Side-chain changes in a nanobody designed against a Bacillales transcriptional regulator

The starting design was a 118-residue nanobody (VHH), modelled with its CDR2, CDR3 and adjoining framework against helices and loops of a helix-turn-helix transcriptional regulator from Bacillales. All structures and binding outcomes described here were computed, and none was measured.

Target sequence: MIKRSRDALDELYTPSDEEEEREPLRIVLKIGEVLKTRGMTQKELAELTGIRPSAISVLARGYIERLNLDHVERIANALNIEDINELISLEPESEAQQYSR

Starting nanobody: QVQLQESGGGLVQAGGSLRLSCAASAALDDNIIVGWYRQAPGKERAAAAAANSEGHTIAADSVKGRFTISRDNAKNTVYLQMNSLKPEDTAVYYCAARDVSEDDYSYWGQGTQVTVSS

Structure prediction before any mutation:
Amino acid sequence: MIKRSRDALDELYTPSDEEEEREPLRIVLKIGEVLKTRGMTQKELAELTGIRPSAISVLARGYIERLNLDHVERIANALNIEDINELISLEPESEAQQYSR
Amino acid sequence: QVQLQESGGGLVQAGGSLRLSCAASAALDDNIIVGWYRQAPGKERAAAAAANSEGHTIAADSVKGRFTISRDNAKNTVYLQMNSLKPEDTAVYYCAARDVSEDDYSYWGQGTQVTVSS
């Protein structure tokens, strides 16, 4: 009978906490925070992009289920943003709350 | 109250450049946003660009990459560098200022004419 024990090997090798922590990632929109940091209003963004104010308001508030790529491009161009991660990113759930409230 | 005076307008050929200046009568402190608006003949006044005290800017798609707003707080002056000018850029250009806490611009210049000929 072959005895198999993994306890000794497991004690010598433990995956890092990062490898065992598979926190879900959530899409976050950062448009509201960017505008706040720059002192720019949603009204200014709407005027400069030609996007309806209601669409700007939804984007600035964060979590949405549908994203209009043309709107994101217009906003990026209006804000002189070349890195999409400044407008939208994937964040661990524990960090996502600071972007959408 | 803040008074704003534009200068630097004029006639320029298409593809040319102009730099507009907006001199403010009072300090453009950290709470002031300055914007440039323009009104073409027969059109409504439209936003072109805005800048905060830290040099962050926002610009309309129609002028993106061609117009650059900048701000010299020490001189209480804001500039609009207009490159690659097109005939459709022909308009009266207005400098405007607002407090960051406000949605609307409360201080406006008299306007300066920019004419771009083909």

Numbering is sequential along each chain, with no antibody scheme applied. In CDR2, I58 lay on a hydrophobic patch formed by target M40, L45, L48, A78 and L79, and H56 rested against target R38. Binder N52, T57 and A59 hydrogen-bonded to target R38, N80 and A78, respectively. In CDR3, R98 and Y105 engaged target E44, while D104 paired with target K43. From the framework, Y37 reached target E47, A47 met target L48, and K64 bonded to target N77 and N80. This design served as the first lead.

1. T57S/A59M/D103I/Y105D ranked lower than the starting design. The candidate could not be placed reliably, so its contacts were unknown. Binder Y105 had both packed against and hydrogen-bonded to target E44. Aspartate would remove that ring and bring like charges together, a plausible liability, although the other changes may have contributed.

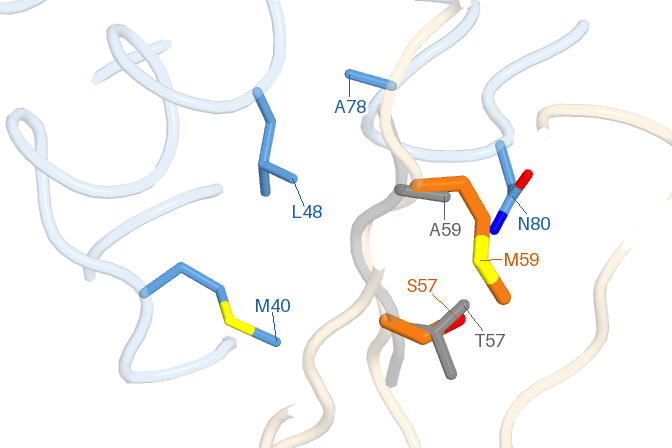
T57S/A59M laid onto the earlier pose near target A78 and N80, with old side chains in gray, new ones in orange and target residues in blue. Dashes in these pictures mark polar contacts in a single prediction; the text goes by what most predictions agree on, which may be fewer bonds.

2. A51V/H56Y/I58T/D103N was predicted to be harmful, and no dependable pose emerged. Binder I58 had covered the target's hydrophobic patch, which the smaller, more polar threonine would probably suit less well. That effect could not be separated from those of the accompanying changes.

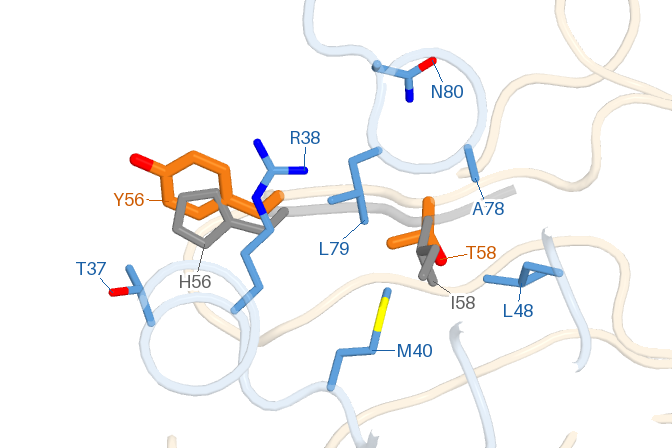
I58T and H56Y with target R38, M40, L48, A78 and L79.

3. H56Y/I58M ranked higher and became the current lead. Binder Y56 packed against target R38 as histidine had, offering a larger ring to the arginine. Binder M58 kept target M40, L48 and L79, gave up L45 and A78, and reached E44. Flexible, unbranched methionine may follow this surface more easily than isoleucine, but either change could have produced the gain. Both were carried forward.

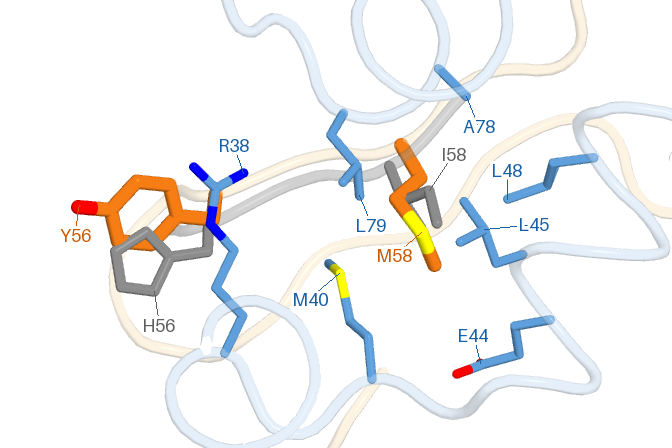
H56Y/I58M with target R38, M40, E44, L48 and L79.

4. N52Y/D104N was predicted to destabilize the complex strongly relative to the current lead, and left the binding mode unresolved. Binder N52 had hydrogen-bonded to the backbone of target R38, and binder D104 had formed a salt bridge with target K43. Tyrosine probably could not reproduce the short amide's geometry, while asparagine lacks the charge needed for the bridge.

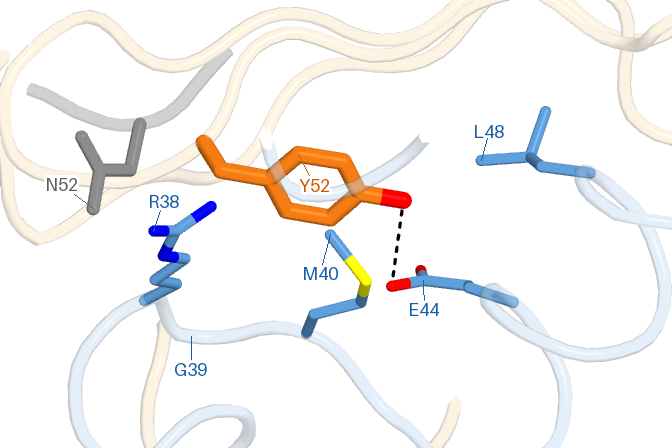
N52Y beside target R38, G39 and M40.

5. R98K/D103N ranked far lower, with no trustworthy placement. Binder R98 had combined a salt bridge to target E44 with a hydrogen bond to the backbone of target G39, whereas binder D103 had only grazed target T41 and K43. Lysine keeps the charge but may be unable to span both partners as arginine's broad guanidinium group did.

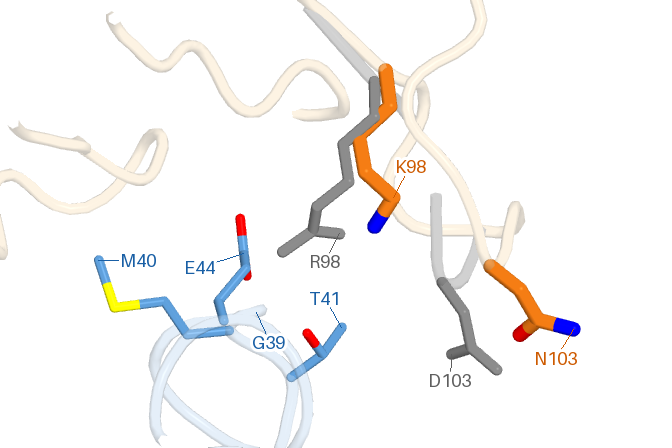
R98K/D103N superimposed on the earlier pose near target G39, T41 and E44.

6. I33V/T57F/M58I/V100W was predicted to be very harmful, and its contacts could not be assigned. Binder T57 had bonded to target N80 through both backbone and side chain, and phenylalanine has no hydroxyl to continue the latter interaction. Binder I33 and V100 had lain by target G39, where a bulky tryptophan might crowd the loop. The return to isoleucine at binder position 58 was a further possible cost.

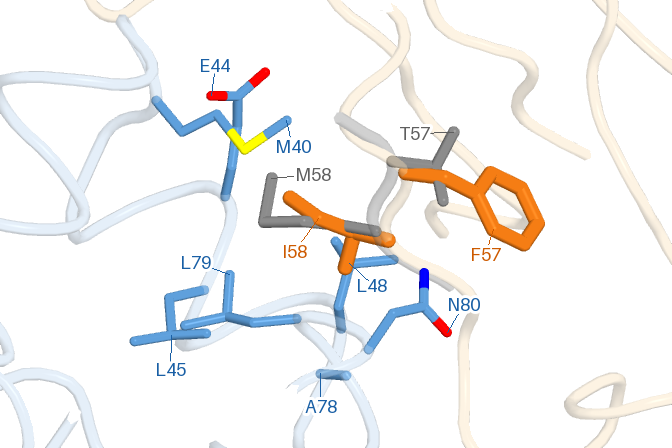
M58I and T57F laid onto the earlier pose with target M40, L48, L79 and N80.

7. R98S/Y105F fell far below the current lead in rank and gave no reliable complex. Both changes affected partners of target E44. Serine is short and uncharged, and phenylalanine keeps tyrosine's ring without its hydroxyl, so the glutamate may have been left with little polar support.

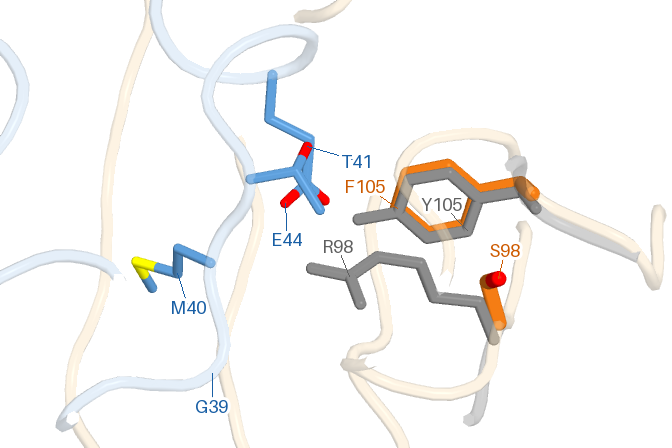
R98S/Y105F overlaid on the earlier pose around target G39 and E44.

8. A51T/N52R/Y56W/R98D was predicted to be strongly destabilizing, with an uncertain orientation on the target. Aspartate at binder position 98 would face target E44 with a like charge, and a long arginine at position 52 might disrupt the bond to the target R38 backbone. With so much altered together, neither explanation was established.

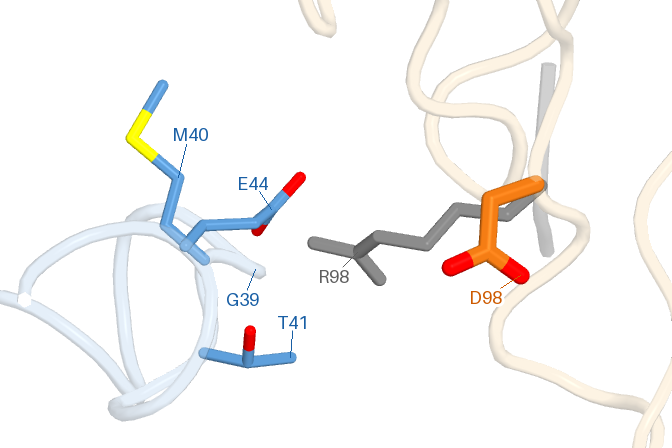
R98D placed on the earlier pose beside target G39, T41 and E44.

9. R98H/Y105L ranked much lower, again without a convincing pose. Histidine is shorter than arginine and mostly neutral, and leucine's side chain cannot hydrogen-bond. As in candidate 7, loss of the charged and polar contacts to target E44 was a likely cause.

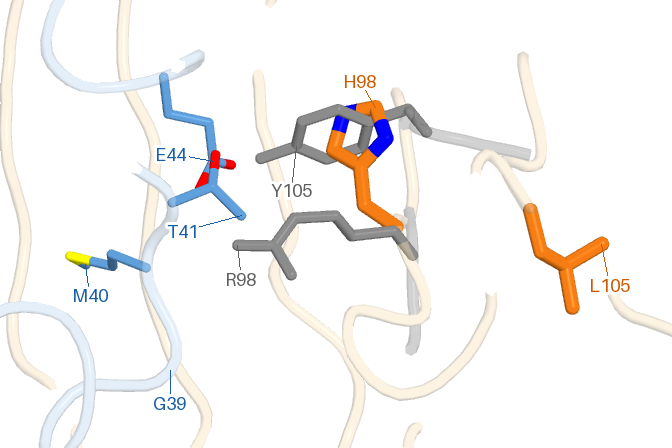
R98H/Y105L superimposed on the earlier pose near target G39 and E44.

10. A59M/D103N was predicted to be helpful, and both changes entered the current lead. Binder M59 retained the backbone-to-backbone hydrogen bond with target A78, and binder N103 still only brushed target T41 and K43, so these contacts did not explain the gain. Neighbouring M58 newly reached target L45, perhaps reflecting better seating of CDR2. The tolerance of D103N here suggested that R98K had been the main liability in candidate 5.

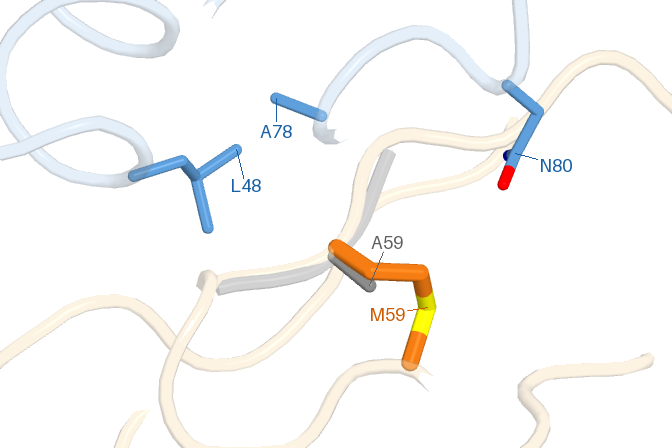
A59M with target L48, A78 and N80.

11. A51N/Y56I ranked far lower than the new lead and could not be positioned with confidence. Binder A51 had made no persistent target contact, while Y56 had rested on target R38. Branched isoleucine may be a poor substitute for a flat ring against arginine, or asparagine may have disturbed CDR2 itself.

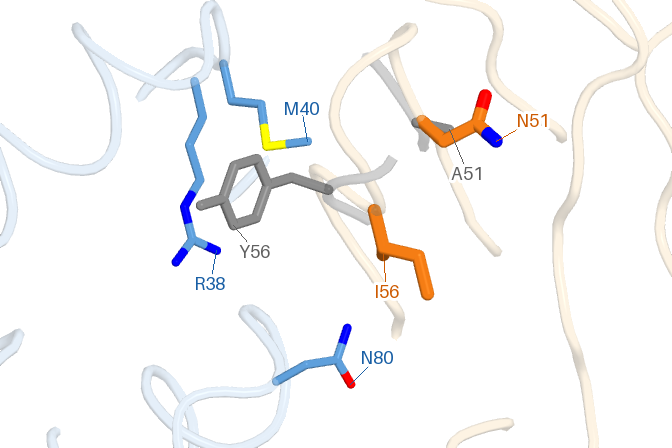
A51N/Y56I laid onto the earlier pose near target R38, M40 and N80.

12. For A51I/Y105R, the prediction was marked destabilization, with no well-defined pose. Arginine might have been expected to complement target E44, but it would sacrifice the ring packing of binder Y105 and add positive charge near binder R98. The extra bulk at binder position 51 could also have been responsible.

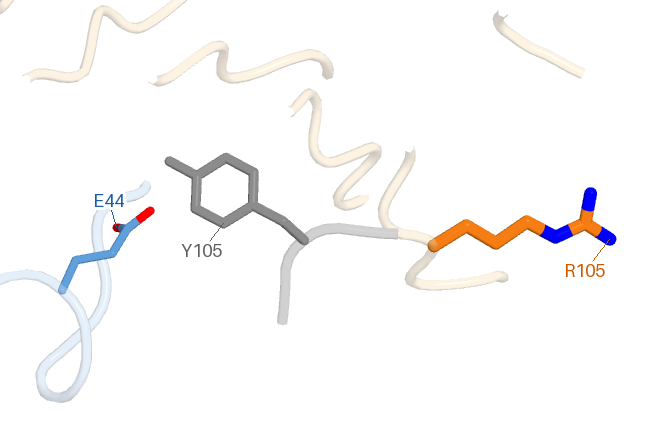
Y105R overlaid on the earlier pose beside target E44.

13. Y56N/M58A was predicted to be highly harmful. Binder N56 still packed against target R38. However, where binder M58 had covered target M40, E44, L45, L48 and L79, alanine made only glancing contact with the patch. This pointed to lost hydrophobic packing, although removal of the ring at position 56 may have added to the cost.

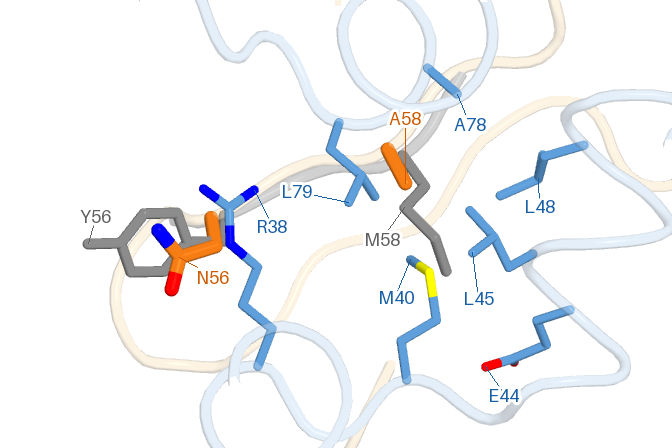
Y56N/M58A with target R38, M40, L45, L48 and L79.

14. N52Q/T57Y ranked much lower, and its interface could not be resolved. Glutamine preserves the amide of binder N52 but extends it by a methylene, possibly too far for the target R38 backbone. Tyrosine would likewise displace the hydroxyl that binder T57 had offered to target N80. Both sites may depend on short polar side chains.

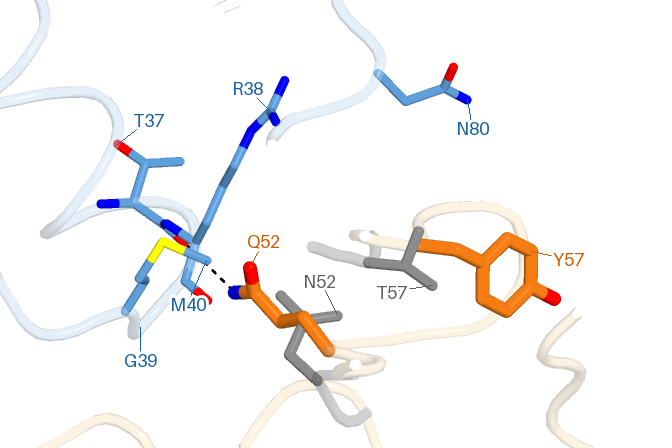
N52Q/T57Y with target R38, G39 and N80.

15. M58I/M59A, which restored the starting residues at both positions, was predicted to be harmful. Binder I58 still occupied the hydrophobic patch, exchanging target E44 for A78, and binder A59 kept its backbone bond. Elsewhere, the hydrogen bond from binder Y37 to target E47 disappeared, as did that from the binder T57 backbone to target N80. One or both methionines may therefore have helped to align the surrounding interface, and both were retained.

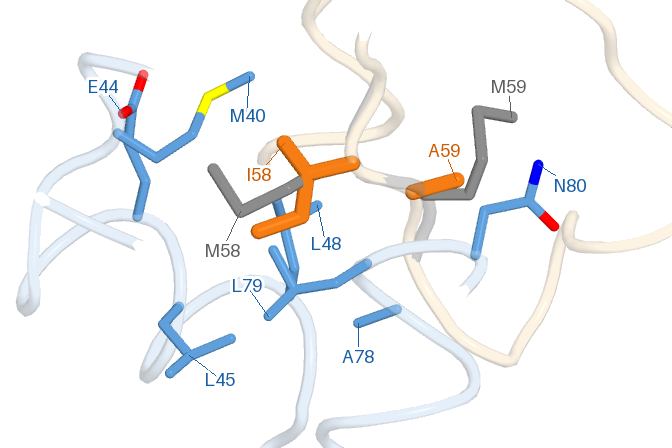
M58I/M59A with target M40, E44, L48, A78 and N80.

16. I32Y/I33V/A50F/E102D was predicted to stabilize the complex and became the current lead. Binder A50 had scarcely reached target M40, whereas F50 packed against target E44 and L48. Binder M58 also gained target A78, while binder A60 lost target L48. Among the other changed residues, Y32 made no lasting target contact, and V33 and D102 remained peripheral. Filling of spare space by phenylalanine was the most plausible explanation, though A50F was not tested alone.

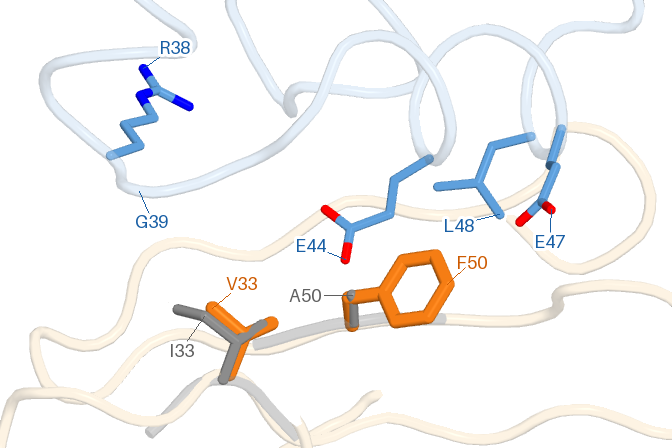
A50F and I33V with target G39, E44 and L48.

Candidate 16 was the best design overall and ranked far higher than the start, with moderate confidence in its predicted interface. It carried I32Y/I33V/A50F/H56Y/I58M/A59M/E102D/D103N.

Final nanobody: QVQLQESGGGLVQAGGSLRLSCAASAALDDNYVVGWYRQAPGKERAAAAFANSEGYTMMADSVKGRFTISRDNAKNTVYLQMNSLKPEDTAVYYCAARDVSDNDYSYWGQGTQVTVSS

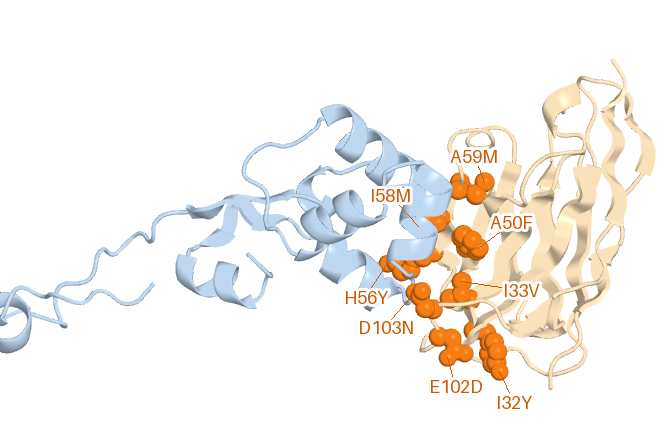
The final complex, with the target in pale blue, the binder in pale orange and side chains that differ from the start as orange spheres.

Against this target, the predictions favored a well-filled hydrophobic contact surrounded by closely fitted polar ones. Binder position 58 called for a long nonpolar side chain such as methionine over target M40, L45, L48, A78 and L79. The best design supplemented it with aromatic rings at binder position 50, against target E44 and L48, and at position 56, against target R38. Binder position 59 bonded through its backbone and accommodated methionine.

Among polar contacts, the predictions favored keeping binder R98 and Y105 on target E44, binder N52 on the target R38 backbone, binder T57 on target N80 and binder D104 opposite target K43. The framework contacts of Y37, A47 and K64 were present in the final design but were never varied. The changes to avoid were a small or polar residue at binder position 58, a nonaromatic one at 56, larger residues at 51, 52 or 57, and replacement of R98 or Y105. Because every candidate combined changes, these preferences at individual positions remained inferences.